# A nanobody interface with a gammaproteobacterial regulator

The target was a predicted transcriptional regulator from Gammaproteobacteria.

Target sequence: MTTARIGVMPEHMIRRRMLAIAKGAYIPEPGEPKVWYASMKAASAVFSEENMNLLRIIDEKKPETVSELAELTGRAKSNLSVTLKNLEQKSLIRMVAGKGKAKKPVAMFTDVEIVISLAFERRFEALQVA

Starting nanobody, numbered sequentially along the chain: QVQLVESGGGLVQAGASLRLSCAASGSGLNSINAILGWYRQAPGKQRELVAAILTIFNDPNYADSVKGRFTISRDRAKNMVYLQMNSLKPEDTAVYYCNFRASGLGSSEESWGQGTQVTVSS

In silico complex, binder last:
Amino acid sequence: MTTARIGVMPEHMIRRRMLAIAKGAYIPEPGEPKVWYASMKAASAVFSEENMNLLRIIDEKKPETVSELAELTGRAKSNLSVTLKNLEQKSLIRMVAGKGKAKKPVAMFTDVEIVISLAFERRFEALQVA
Amino acid sequence: QVQLVESGGGLVQAGASLRLSCAASGSGLNSINAILGWYRQAPGKQRELVAAILTIFNDPNYADSVKGRFTISRDRAKNMVYLQMNSLKPEDTAVYYCNFRASGLGSSEESWGQGTQVTVSS
């Protein structure tokens, strides 16, 4: 069971944090959210009920192919393939080698914690990135 | 795991231009939380960030010393990152490294190329 811990804060703070890390001016602490979204709307589009339910089915049933997952979910294979590609781009799943030439999805996590924290915002606002 | 290979370095005279290329391959390039960048290191100096593209915002950022002279760009279809270096100065002499850094939901990843030498003579 793996929990993703993500943050939400204004875009300018995300930019400041990322640049400080790239310049070596900031080292994230253990447990600090590694992925940050610019709004709750952006976060909820990624961590929708539909996406989370799909991740949990993948983790529980461990389908060996996209076709097997299509059967488990009652979804058309072509629609599901598009969804899985989008989820992989968002790092919610990985597509790995399965049986033969087929690829199978592996869920990266099943649980999500969303952090909105004034303490983190103040920390990132204070970073020197110029 | 992402692999990076730089090319395009060489010896040029001050005022000249060079275009560095970075070919990226491997798994993880689809991460939505990644930084693609160019760093440089002159002998006896610390490695410094030259230019970066923040994938969330898809806009470039530059060190003050290269603003107006260098341009970072990417070709997503070819998984290429470029650094166009104009009006080169002797101070730009360094080994230039391509860097990929991704903060993933399950793990963080960083990859470096082996570097390409740029030498600017006066």

All structures and changes in binding described here were predicted by a computational model that scored each interface, and none was measured.

## CDR1 and CDR2

Round 1 combined I35T, D59E and N61Q and scored about level with the parent sequence, which was retained. The smaller, polar Thr35 only grazed the target's Met18, where isoleucine had packed. The longer Glu59 and Gln61 preserved, respectively, the salt bridge to the target's Arg15 and the packing on its Leu19.

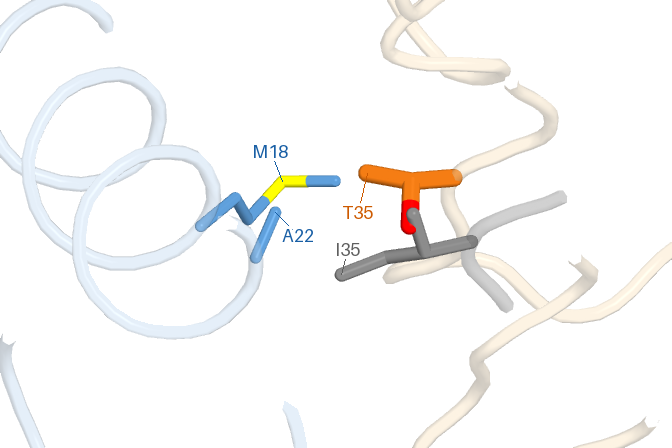
I35T beside the target's Met18 and Ala22, with the old side chain gray, the new one orange and target residues blue. Only one of the repeated predictions is pictured each time, with dashes for its possible hydrogen bonds; the text goes by what most predictions agree on, which may be fewer bonds.

In round 2, I32L, N33I and L54V gave a design far inferior by the score. The original residues had rested on the target's Tyr37, its Val35 and its helix from Arg15 to Leu19, respectively. The variant could not be placed reliably, so no new contacts were available to explain the loss.

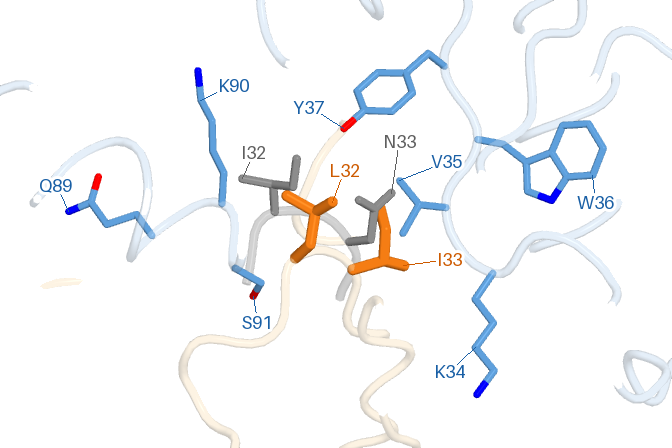
I32L and N33I near the target's Val35, Trp36 and Tyr37.

Round 3, with I32F, F57L and D59S, was inferior and also yielded no dependable structure. The binder's Phe57 had lain against the target's Glu11, Ile14 and Arg15, and serine lacked the charge with which Asp59 had paired with Arg15. Either change, or extra bulk at binder position 32, might have been responsible.

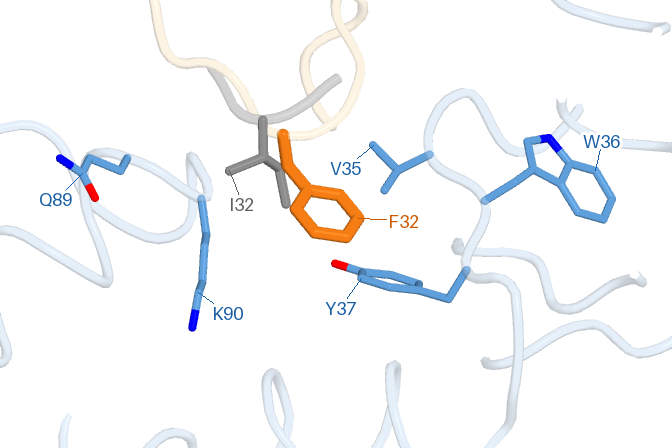
I32F near the target's Tyr37 and Gln89.

## CDR3 and the neighboring loops

I32L, G104V and S108T left the score essentially unchanged in round 4 and were not adopted. Leu32 packed on the target's Tyr37 as isoleucine had, while Val104 and Thr108 remained at the fringe, near its Lys34. This tolerance of Leu32 suggested that the trouble in round 2 involved N33I or L54V.

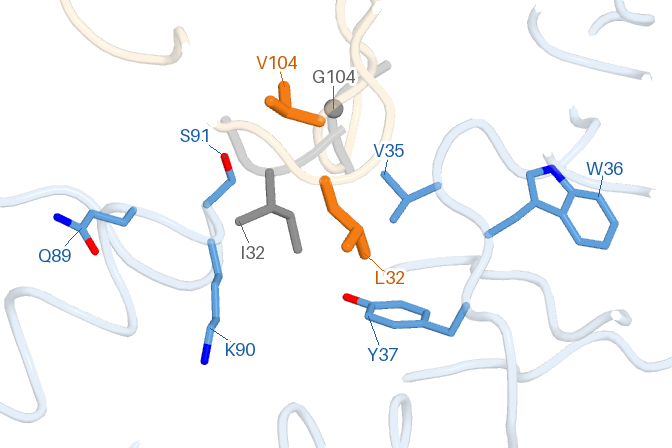
I32L and G104V with the target's Val35, Tyr37 and Ser91.

The score judged round 5, comprising D59N, R101L and L105H, inferior. The binder's Leu105 had occupied a largely hydrophobic pocket formed by the target's Val35, Phe47, Ser91, Leu92 and Phe109. Histidine left Ser91 and Leu92 but hydrogen-bonded to the target's Tyr37 and Lys90 backbone, and Leu101 packed on its Ile21 and Ala22. These gains apparently did not offset a more polar pocket occupant and the salt bridge lost with neutral Asn59.

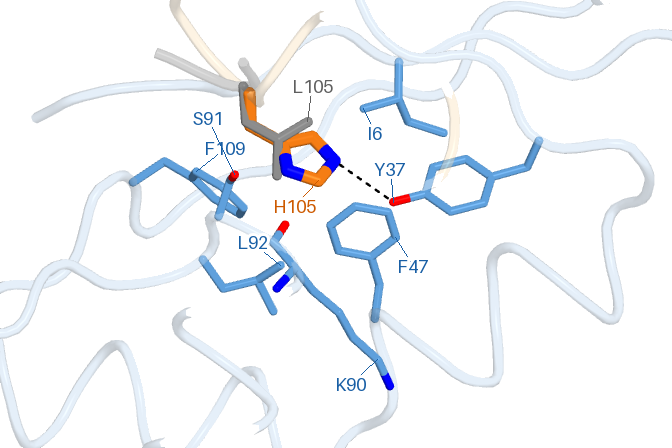
L105H among the target's Tyr37, Phe47, Lys90 and Phe109.

Round 6 paired I32A with F57L and was inferior to the parent sequence. Ala32 still met the target's Tyr37, whereas Leu57 kept the target's Glu11 and Arg15 but lost Ile14. Leucine probably covered less of this helix than the flat phenyl ring had.

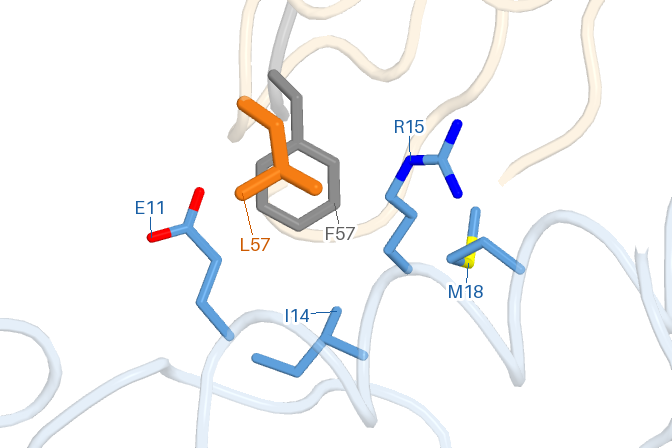
F57L against the target's Glu11, Ile14 and Arg15.

N30S, F57Y and L105S together proved inferior in round 7. Binder position 30 stayed marginal, Tyr57 lost the target's Ile14, and the small, polar Ser105 retained only Phe109 of the target's pocket. The binder's Tyr39 also ceased packing on the target's Ala22. An underfilled pocket was a plausible cause, although tyrosine's hydroxyl may have mattered too.

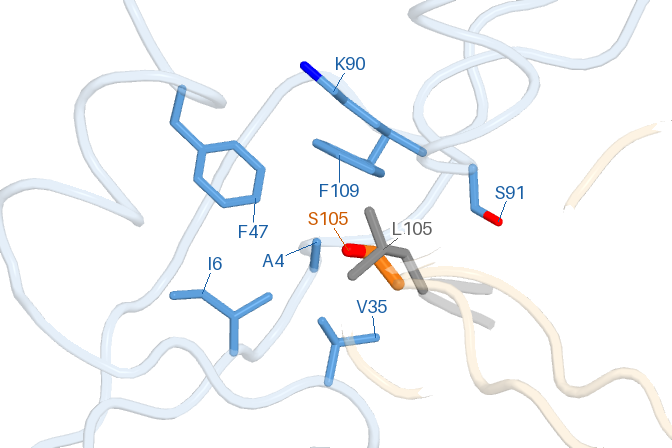
L105S with the target's Val35, Phe47 and Phe109.

Round 8 introduced I56V, D59N and S103N, with an inferior result. Asn103 packed on the target's Lys34 as serine had, but the shorter Val56 gave up a faint contact with its Met18 and Trp36, and the binder's Tyr39 again lost packing on its Ala22. As in round 5, Asn59 formed no salt bridge, suggesting that the negative charge was useful.

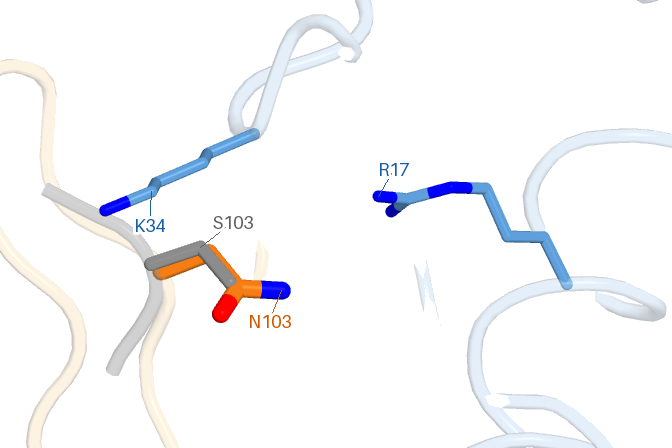
S103N near the target's Arg17 and Lys34.

For round 9, I32V, N33L and F57L were inferior by the score. No trustworthy arrangement emerged, so the fate of the old contacts with the target's Tyr37, Val35 and helix was unknown. F57L had allowed a defined complex in round 6, while both designs with a bulky hydrocarbon side chain at binder position 33 lacked one, casting suspicion on N33L.

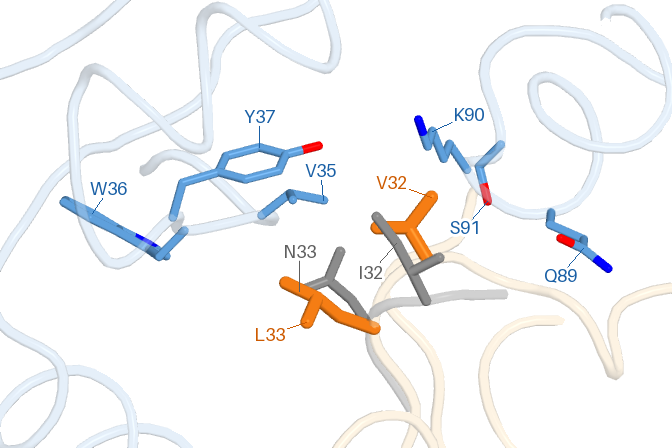
N33L and I32V laid onto the parent's pose, near the target's Val35 and Tyr37.

## The edge around the target's Lys34 and Ser91

Round 10 brought N33D, S103G and S108K and scored on a par with the parent sequence, which stayed in place. Asp33 loosened from the target's Val35, Gly103 loosened from its Lys34, and Lys108 made no lasting contact. The binder's Leu105 lost the target's Leu92, but Ile56 gained its Met18, and Ile32 moved from its Tyr37 to Gln89. These exchanges seemed to balance.

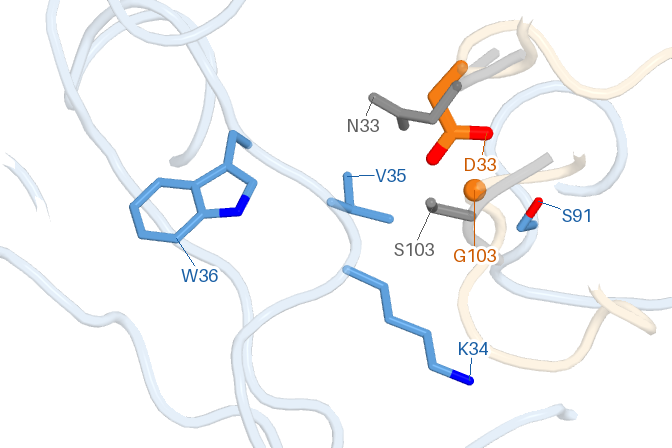
N33D and S103G with the target's Lys34, Val35 and Ser91.

With D59E, G104L and S107V, round 11 was superior by the score and became the parent sequence. Glu59 kept the salt bridge and also packed along the target's Arg15. Leu104 packed on the target's Ser91, which neither glycine nor valine had done, while Val107 remained peripheral. The binder's Ile56 gained the target's Met18, and Ile32 left its Tyr37. Added packing may have helped, but no mutation was isolated, and D59E had already appeared in a neutral round.

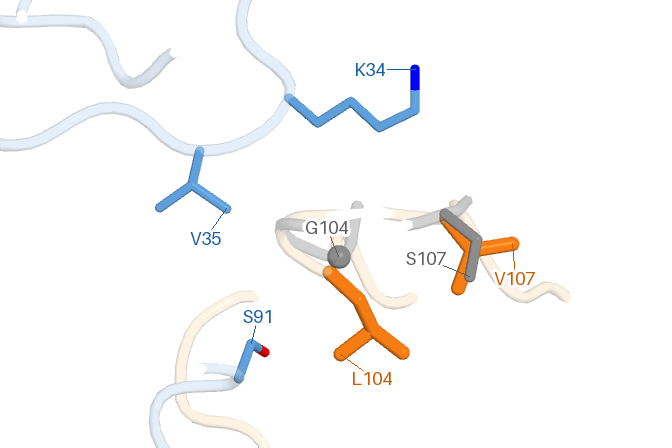
G104L and S107V beside the target's Lys34, Val35 and Ser91.

Round 12 exchanged two residues for methionine, F57M and L105M, and was far inferior. Met105 kept the pocket contacts and even reached the target's Ile6, but Met57 held only its Arg15, losing Glu11 and Ile14. The binder's Ile35, Ile56 and Glu59 also lost packing along that helix, despite a few gains elsewhere. Removing the ring seemed the likelier cause, though methionine's flexibility could have been costly at either position.

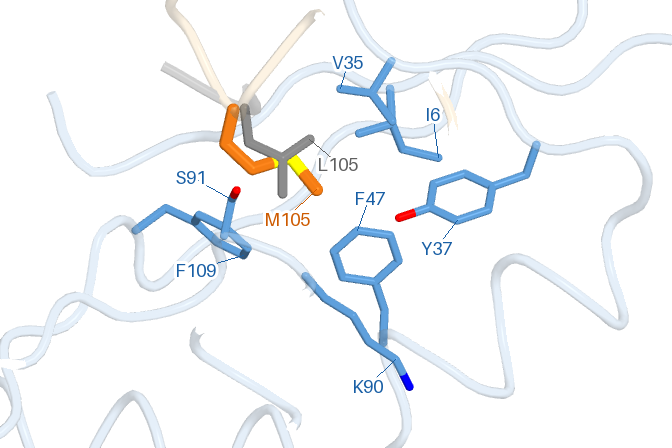
L105M among the target's Ile6, Val35, Phe47 and Phe109.

L104I and S108A made round 13 inferior to the parent sequence. Ile104 merely brushed the target's Ser91, Ala108 lost a faint contact with its Lys34, and the binder's Leu105 came away from its Phe47. Branching close to the backbone may have restricted the reach of Ile104, as with Val104 earlier.

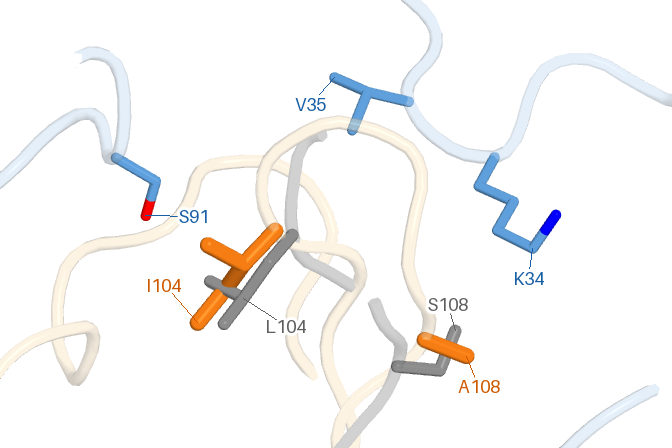
L104I and S108A near the target's Lys34 and Ser91.

Round 14 combined R101Y, G106D and S108V, was superior, and supplied the next parent sequence. Tyr101 packed on the target's Ile21 as arginine had, Asp106 met its Phe109, and Val108 settled against its Lys34, whose hydrocarbon stem can accommodate a nonpolar neighbor. The binder's Ser103 and Leu104 lost their packing on Lys34 and Ser91, respectively. The new contacts, or less positive charge near the target's lysines, could have accounted for the gain.

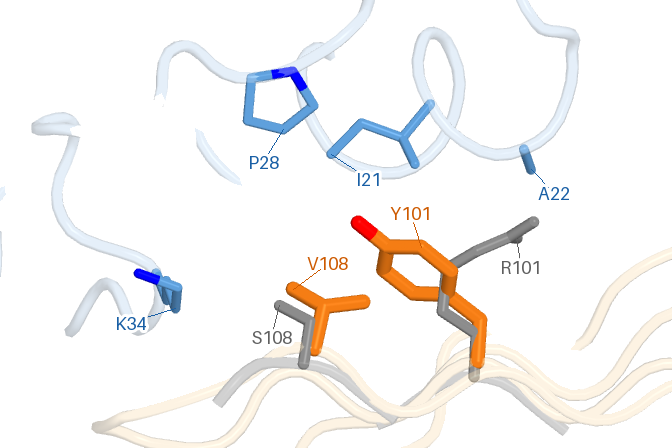
R101Y and S108V with the target's Ile21, Pro28 and Lys34.

In round 15, the score rated L105V with V108I inferior. Ile108 added the target's Pro28, and CDR1 gained some packing, but the shorter Val105 lost the target's Val35, Phe47 and Leu92. The binder's Leu54 and Asp106 also shed contacts. Valine appeared too short to fill the pocket.

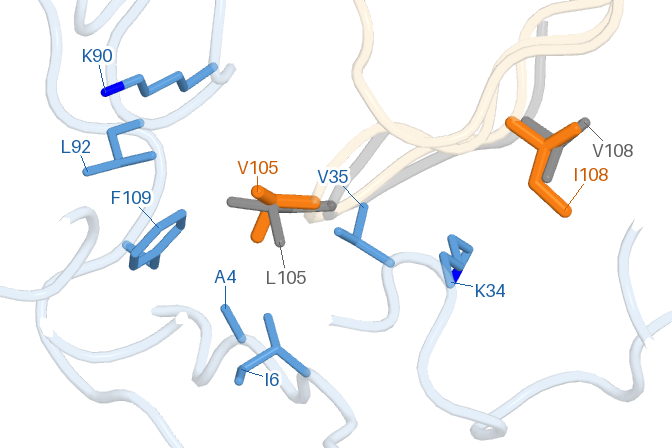
L105V and V108I near the target's Lys34, Val35, Leu92 and Phe109.

## The target helix and the flanking CDR1 residues

Round 16, carrying L54A and N61L, was far inferior by the score. The binder's Leu54 had spanned the target's Arg15, Met18 and Leu19, whereas alanine only skimmed Met18. Leu61 kept the contact with Leu19, and the binder's Tyr39 lost packing on the target's Ala22. Truncating Leu54 probably left a gap for which new CDR1 contacts could not compensate.

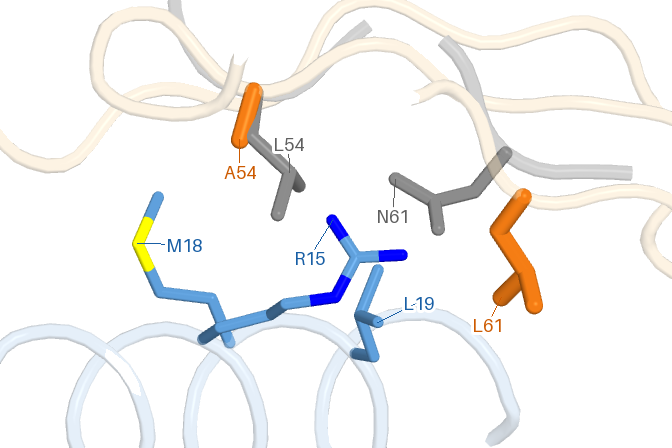
L54A and N61L against the target's Arg15, Met18 and Leu19.

S31F and N58D produced a superior design in round 17, and both were carried forward. Neither new residue touched the target consistently, although Ser31 had grazed its Gln89. The binder's Asn30 gained a hydrogen bond to the Gln89 backbone, while Ser103 lost one to the target's Lys34 backbone. The contacts did not clearly explain the improvement.

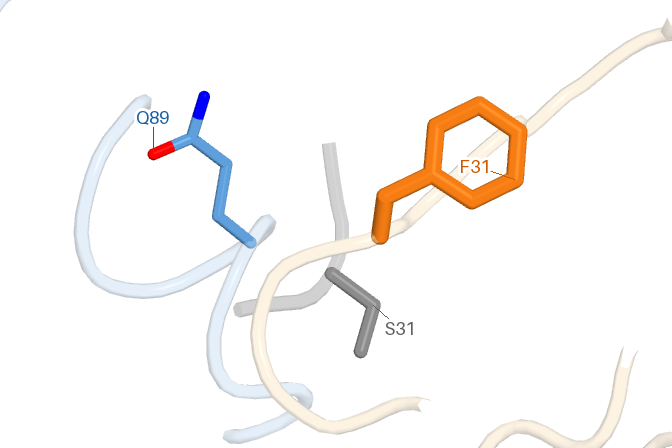
S31F near the target's Gln89.

Round 18 joined A34Y, I56V and V108I and was far inferior. Tyr34 and Val56 both lost touch with the target's Met18, while Ile108 still packed on its Lys34. The binder's Asn30 lost its hydrogen bond, and Ile35 and Leu105 lost some packing, although CDR3 gained hydrogen bonds. Poorer coverage of Met18 was a possible cause, but each mutation remained suspect.

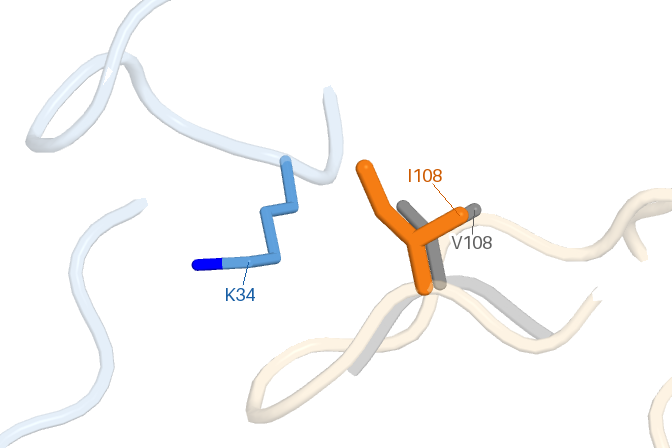
V108I beside the target's Lys34.

## The complete interface

The best design came from round 17 and carried S31F, N58D, D59E, R101Y, G104L, G106D, S107V and S108V. It was far superior to the starting nanobody by the score, and its interface was predicted with confidence.

Final sequence: QVQLVESGGGLVQAGASLRLSCAASGSGLNFINAILGWYRQAPGKQRELVAAILTIFDEPNYADSVKGRFTISRDRAKNMVYLQMNSLKPEDTAVYYCNFYASLLDVVEESWGQGTQVTVSS

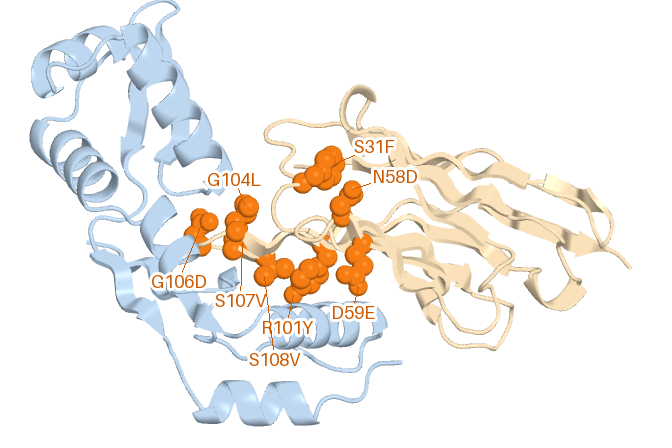
The final complex, with the target pale blue, the binder pale orange and side chains that differ from the start as orange spheres.

The predictions favored a binder that gripped both the target's helix from Glu11 to Lys23 and its pocket around Val35, Phe47 and Phe109. On the helix, they favored the binder's Phe57 over Ile14, an acidic residue at position 59 paired with Arg15, and full-sized aliphatic side chains at Leu54 and Ile56 against Met18. The binder's Ile35, Leu49, Asn61 and Tyr101 extended this packing, and Tyr39 hydrogen-bonded to the target's Ala22 backbone. In the pocket they favored leucine at binder position 105, with Val108 nearby on the target's Lys34.

Because mutations were always tested in groups, these preferences remained inferences. The predictions argued against replacing the binder's Phe57 or Leu105, shortening Leu54 or Ile56, neutralizing position 59, or placing a bulky hydrophobic residue at position 33. The CDR3 positions flanking Leu105 offered more room for variation.